Student: The target is a WXG100 family type VII secretion target from Bacillota.

Target sequence: MSFYIKVDHSKFDATASEIESYITKFKKNMSSADKEVTSLRSSWDGNDYNQFQNQWQKVSGADSTSQQMIKSLENYAKFLRYSSSQYKEAQTKAVNKANSL

Starting binder: MNEKSTVRLIIAIIIMVILGPSPIAIKMLKKYAKKLSDEDAKELIEYAEKLAKAHGNSPIAKKGLKKIKEIIENRQ

Here is the predicted structure of the unmutated complex.
Amino acid sequence: MSFYIKVDHSKFDATASEIESYITKFKKNMSSADKEVTSLRSSWDGNDYNQFQNQWQKVSGADSTSQQMIKSLENYAKFLRYSSSQYKEAQTKAVNKANSL
Amino acid sequence: MNEKSTVRLIIAIIIMVILGPSPIAIKMLKKYAKKLSDEDAKELIEYAEKLAKAHGNSPIAKKGLKKIKEIIENRQ
């Protein structure tokens, strides 16, 4: 008796691809933002600029929450791709076992 | 809308989602959102939604997202 299991692995891979694309865009946006912060000094002189720069350093610095977010998303995308490959391997083994009966 | 204004809006959105809707980030968003087309406004709200989701839709991120939507939708 053959046995069929349908599982949509493309959701895991598709979600990983969306996360990877988001990370790429976020890094590009952070790079553009760093350049723009310098140019904002002439537009936002004084107290407003100081408050803004303080908050931007909190989100953009080396130990910032945005760097932690990027790393967490990279690990999650890796987990999704690994889980997809492990599911495909298990599915292949189950089909091979069923066929050998 | 020019590239500098778009980058300034993205900076404000990032601050609001990660740190919450601070007064300076709100001021920045209000200042640069005024000239957004409906299509650009939709794209920026989608960006903010994705950023909030990347931060687990935490209470801070939800509060920031709510304020971002309010400002952009009432920009006129």
């Amino acid at each position: 008796m053959s046995f069929y299991i349908k599982v949509d692995h493309s959701k895991f891979d598709a979600t990983a691809s969306e996360i990877e694309s988001y990370i790429t865009k976020f890094k590009k946006n952070m790079s553009s933002a760093d350049k723009e912060v310098t140019s904002l000094r002439s537009s936002w002189d004084g107290n407003d600029y100081n408050q803004f720069q303080n908050q931007w350093q909190k989100v953009s610095g080396a130990d910032s929450t945005s760097q932690q977010m990027i790393k967490s998303l990279e690990n999650y995308a890796k987990f999704l791709r690994y889980s997809s490959s492990q599911y495909k391997e298990a599915q292949t083994k189950a089909v091979n076992k069923a066929n050998s009966l | 809308m020019n590239e500098k204004s778009t980058v300034r809006l993205i900076i404000a959105i990032i601050i609001m989602v990660i740190l919450g809707p601070s007064p300076i980030a709100i001021k920045m968003l209000k200042k640069y959102a005024k000239k957004l087309s409906d299509e650009d406004a939709k794209e920026l709200i989608e960006y903010a939604e994705k950023l909030a989701k990347a931060h687990g839709n935490s209470p801070i991120a939800k509060k920031g997202l709510k304020k971002i939507k309010e400002i952009i939708e009432n920009r006129q």

Tutor: All structures and outcomes here are computed predictions, not measurements.

Student: The starting binder has no reliable placement, so its contacts are unknown. Do K to L at position 31 and Y to N at position 47 make it a stronger partner?

Tutor: No, a weaker one is predicted. Its placement stays uncertain, so contacts offer no explanation.

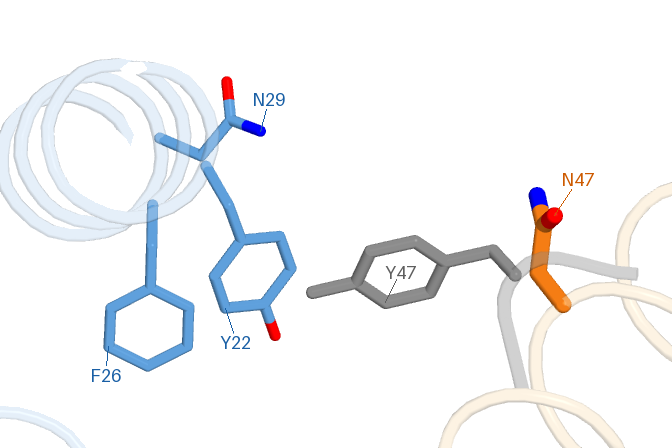
Y to N at position 47 near target Y22, F26 and N29, with the old side chain gray, the new orange and the target blue. The close-ups each come from a single predicted structure, whose polar contacts are dashed; the description keeps to bonds found in a majority of the models.

Student: Rate I to F at position 11 with I to Y at position 24, again without known contacts.

Tutor: Harmful, the model suggests. Both add aromatic bulk, but with no dependable pose the cause is unclear.

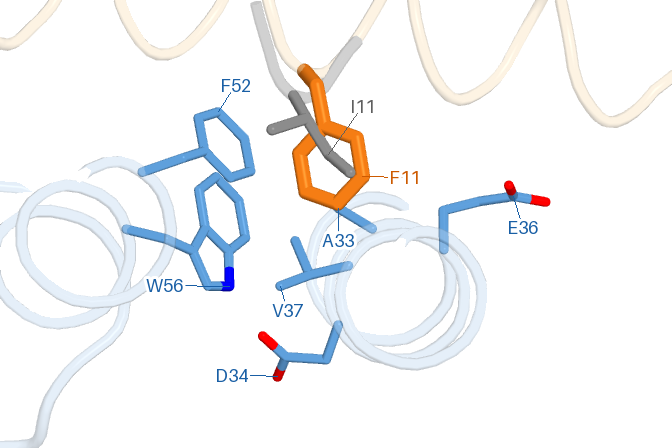
I to F at position 11, with target A33, E36, F52 and W56.

Student: So if I introduce only K to I at position 31, does binding go down?

Tutor: No, it is predicted to hold about steady, still without a clear pose. The starting binder remains our template, the best design so far.

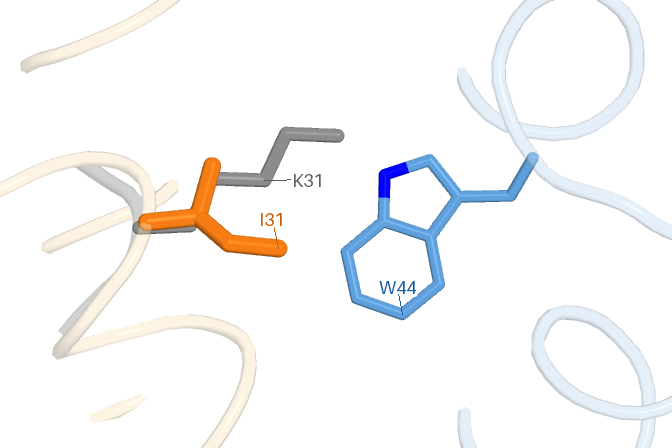
K to I at position 31, with target W44.

Student: Does K to E at position 50, in helix 3 of that unplaced template, weaken the binder?

Tutor: No, it is predicted to strengthen it. A credible pose emerges, with E50 forming a salt bridge to target K25. Attraction probably replaces repulsion between two lysines. This variant becomes the template.

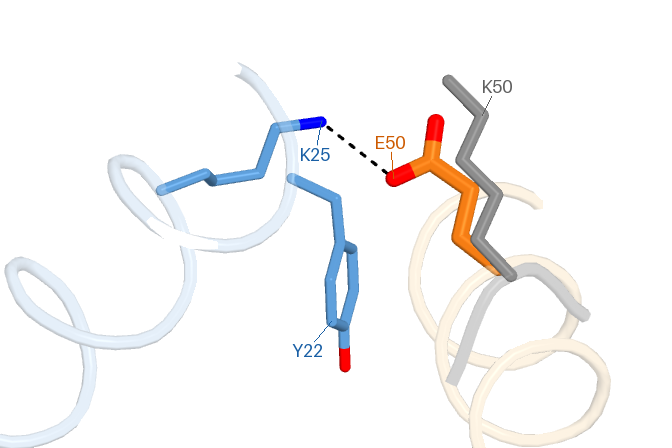
K to E at position 50, with target Y22 and K25.

Student: Binder V7 rests against target S32 and E36. Do V to L at position 7 and E to R at position 50 give a stronger partner?

Tutor: No, a weaker one is expected, and the pose becomes unreliable. Arginine may restore the repulsion with target K25, though the leucine could contribute too.

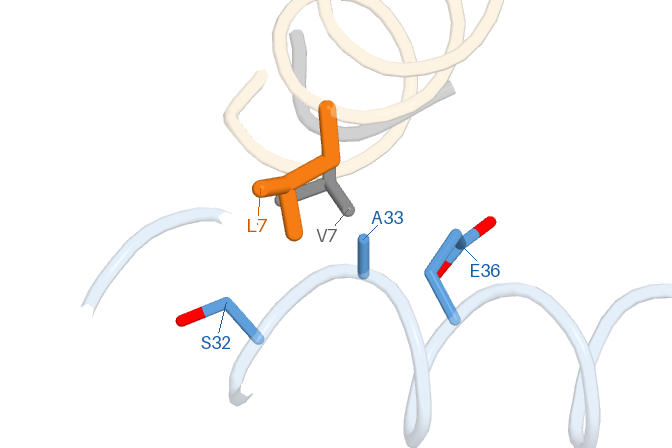
V to L at position 7, with target S32, A33 and E36.

Student: Rate K to H at position 4, where the helix 1 lysine touches target E36.

Tutor: Neutral, by prediction. Histidine keeps that contact and adds a hydrogen bond to E36, so either polar residue seems to serve. The template keeps K4.

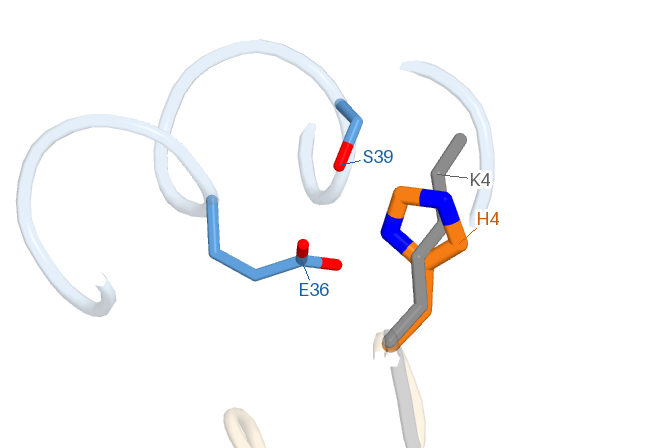
K to H at position 4, with target E36 and S39.

Student: Binder I14 touches target W56, while I24 in helix 2 meets target D48, Q51, F52 and Q55. With I to F at position 14 and I to V at position 24, does binding go down?

Tutor: Yes, predicted binding drops sharply, and no trustworthy pose remains. Phenylalanine may crowd W56, or valine may leave a gap.

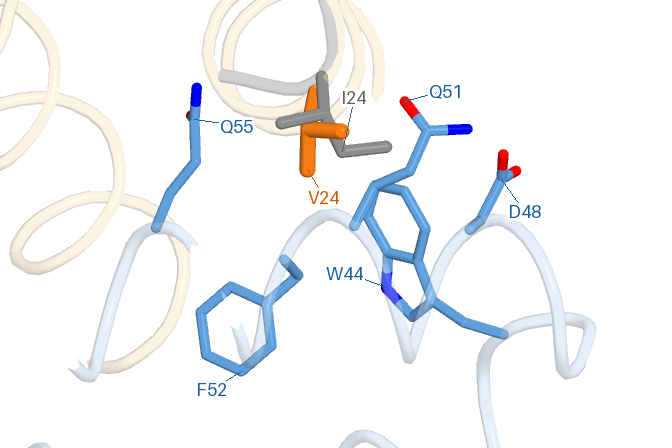
I to V at position 24, overlaid on the earlier pose, with target D48, Q51, F52 and Q55.

Student: Binder Y47 lies against target K25 and hydrogen-bonds to N29, and binder L51 touches target F26. Do Y to S at position 47 and L to W at position 51 weaken the binder?

Tutor: Yes, it is modelled as weaker, with an uncertain placement. Serine may be too short or tryptophan too bulky.

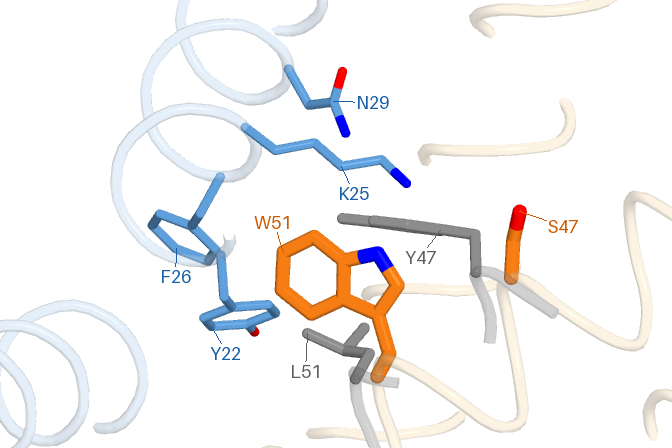
Y to S at position 47 and L to W at position 51, with target K25, F26 and N29.

Student: Binder T6 has no lasting contact, and V7 meets target S32 and E36. Do T to K at position 6 and V to I at position 7 give a stronger partner?

Tutor: Yes, a stronger one is predicted, and both enter the template. K6 makes no lasting contact either, and I7 keeps valine's neighbours. Isoleucine may fill the space better, but the contacts cannot apportion credit.

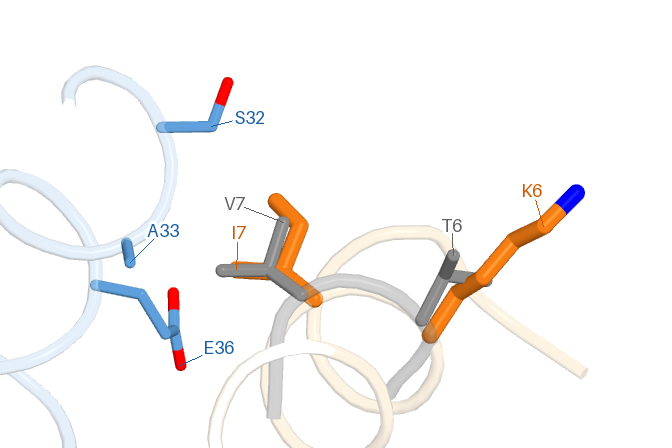
T to K at position 6 and V to I at position 7, with target S32, A33 and E36.

Student: Binder I11 sits among target A33, E36, F52 and W56, and binder M28 against target L40, W44 and F52. Rate I to F at position 11 with M to W at position 28.

Tutor: Very harmful, according to the model, which can no longer place the binder reliably. Either larger ring might overfill this mostly hydrophobic surface.

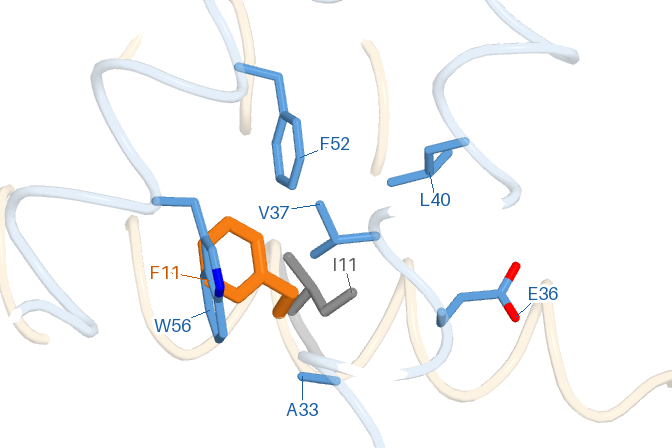
I to F at position 11, overlaid on the earlier pose, with target A33, E36, F52 and W56.

Student: M28 has those same neighbours, and Y47 still meets target K25 and N29. With M to E at position 28 and Y to I at position 47, does binding go down?

Tutor: Yes, steeply in the prediction, and the pose turns doubtful. Burying a charge against target L40, W44 and F52 is probably costly, although Y47's hydrogen bond goes too.

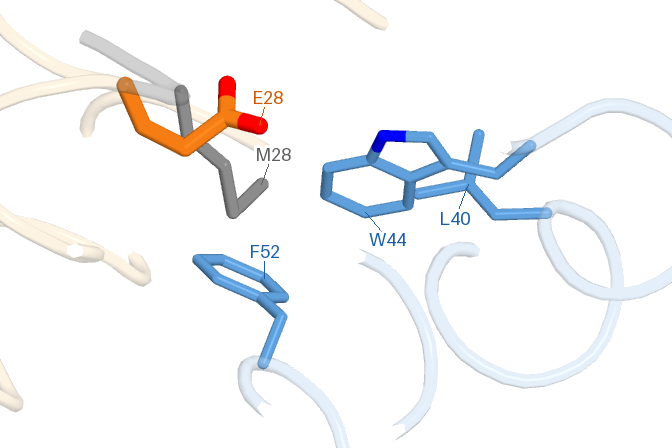
M to E at position 28, with target L40, W44 and F52.

Student: Does Y to E at position 47, beside target K25 and N29, weaken the binder?

Tutor: No, it is computed to be stronger and becomes the template. E47 only grazes those residues, while binder I14 gains contact with target F26. More negative charge near K25 may help, or the binder may settle differently.

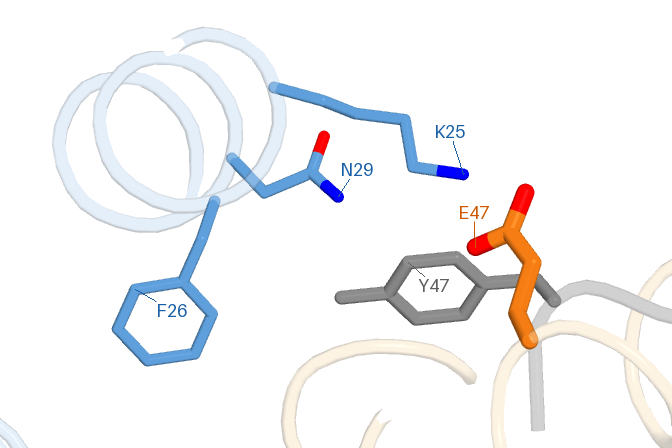
Y to E at position 47, with target K25, F26 and N29.

Student: Binder S58 lies in a loop without lasting target contact. Does S to T at position 58 give a stronger partner?

Tutor: No, a roughly equivalent one is predicted. Threonine also stays off the target, which probably explains it. S58 remains.

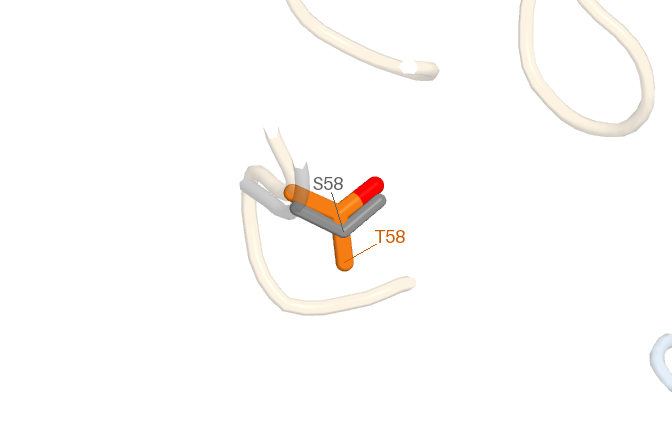
S to T at position 58, with no target residue close enough to draw.

Student: Binder S22, in a loop, hydrogen-bonds to target Q55, and binder H55 in helix 3 touches target M69. Rate S to T at position 22 with H to K at position 55.

Tutor: Beneficial, the model says, so both join the template. T22 keeps the hydrogen bond and also nestles against Q55, perhaps through its extra methyl. K55 retains the M69 contact, and binder L51 now reaches M69 too. Either replacement could be responsible.

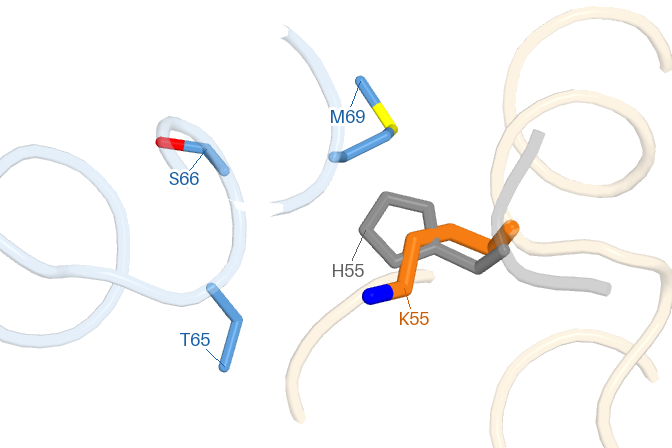
H to K at position 55, with target T65, S66 and M69.

Student: In this template, E47 lies against target K25 and forms a salt bridge with it. If I introduce E to A at position 47, does binding go down?

Tutor: Yes, a large drop is predicted. Alanine makes no lasting contact. Binder K4 also loses its salt bridge to target E36, and binder I10 and I14 lose target N29 and F26. A side chain reaching K25, as tyrosine and glutamate can, seems to steady the wider interface.

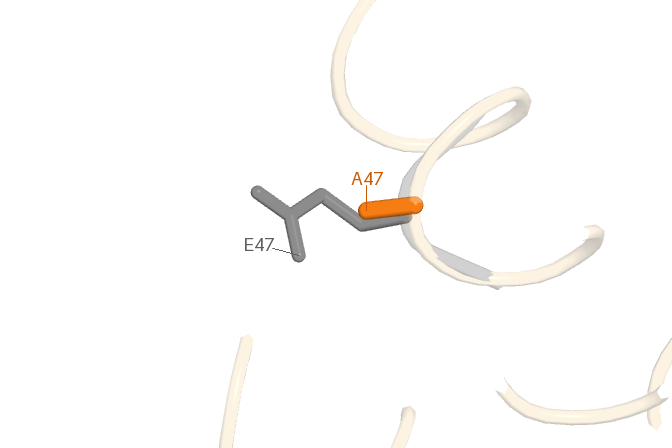
E to A at position 47, with the old binder overlaid on the new pose and no target residue close enough to draw.

Student: Binder Y32 touches target L40 and hydrogen-bonds to W44, while L51 meets target F26 and M69. Do Y to F at position 32 and L to W at position 51 weaken the binder?

Tutor: Yes, it is expected to be much weaker. F32, lacking the hydroxyl, loses steady contact. W51 keeps leucine's neighbours and adds target S66, but binder K4, R8 and I10 lose interactions. The missing hydrogen bond or the added bulk may shift the binder.

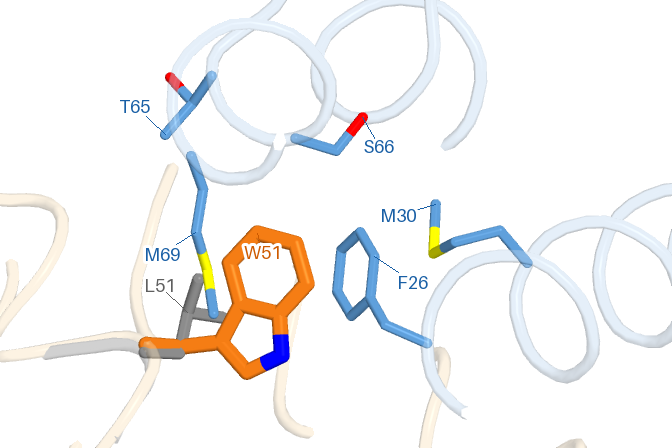
L to W at position 51, with the old binder overlaid on the new pose, near target F26, S66 and M69.

Student: I11 still sits among target A33, E36, F52 and W56. Does I to W at position 11 give a stronger partner?

Tutor: No, a far weaker one is predicted. Tryptophan adds target V37 and L40 and a hydrogen bond to A33's backbone, and binder I7 and K27 gain contacts. Yet binder K4 and R8 lose contacts with target E36, including R8's salt bridge. The ring probably displaces helix 1, so touching more need not mean fitting better.

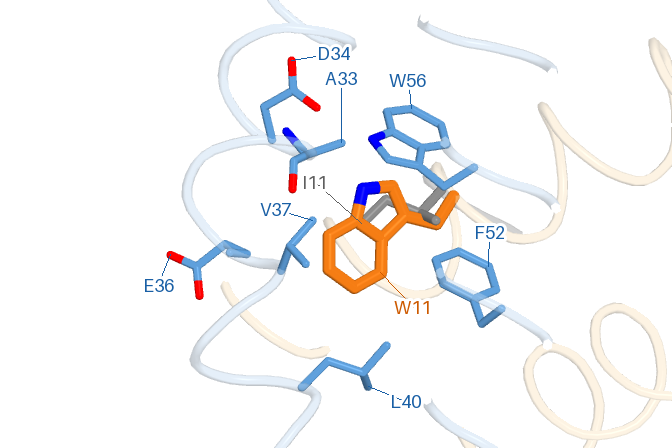
I to W at position 11, with target A33, E36, V37, L40, F52 and W56.

Student: Which design is best overall?

Tutor: The template carrying K6, I7, T22, E47, E50 and K55, which has a confident modelled interface and far better predicted binding than the start.

Final sequence: MNEKSKIRLIIAIIIMVILGPTPIAIKMLKKYAKKLSDEDAKELIEEAEELAKAKGNSPIAKKGLKKIKEIIENRQ

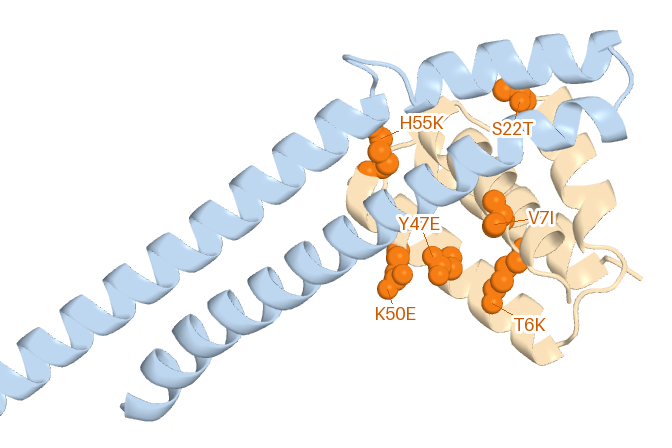
The final complex, with the target pale blue, the binder pale orange and side chains differing from the start as orange spheres.

Student: What does this target want from a binder?

Tutor: The predictions favor a hydrophobic core of aliphatic side chains: binder I11, I14, I15, I24, M28 and L51 against the surface formed by target F26, L40, W44, F52, W56 and M69. Around it, they favor glutamates at binder positions 47 and 50 facing target K25. The modelled interface also pairs binder K4 and R8 with target E36, and K27 with target D48, while binder T22 and Y32 hydrogen-bond to target Q55 and W44.

They disfavor lysine at binder position 50, alanine at 47 and tryptophan at 11. Larger rings at 14, 24, 28 or 51, a charge at 28 and losing the hydroxyl at 32 also look risky, though those appear only in paired replacements.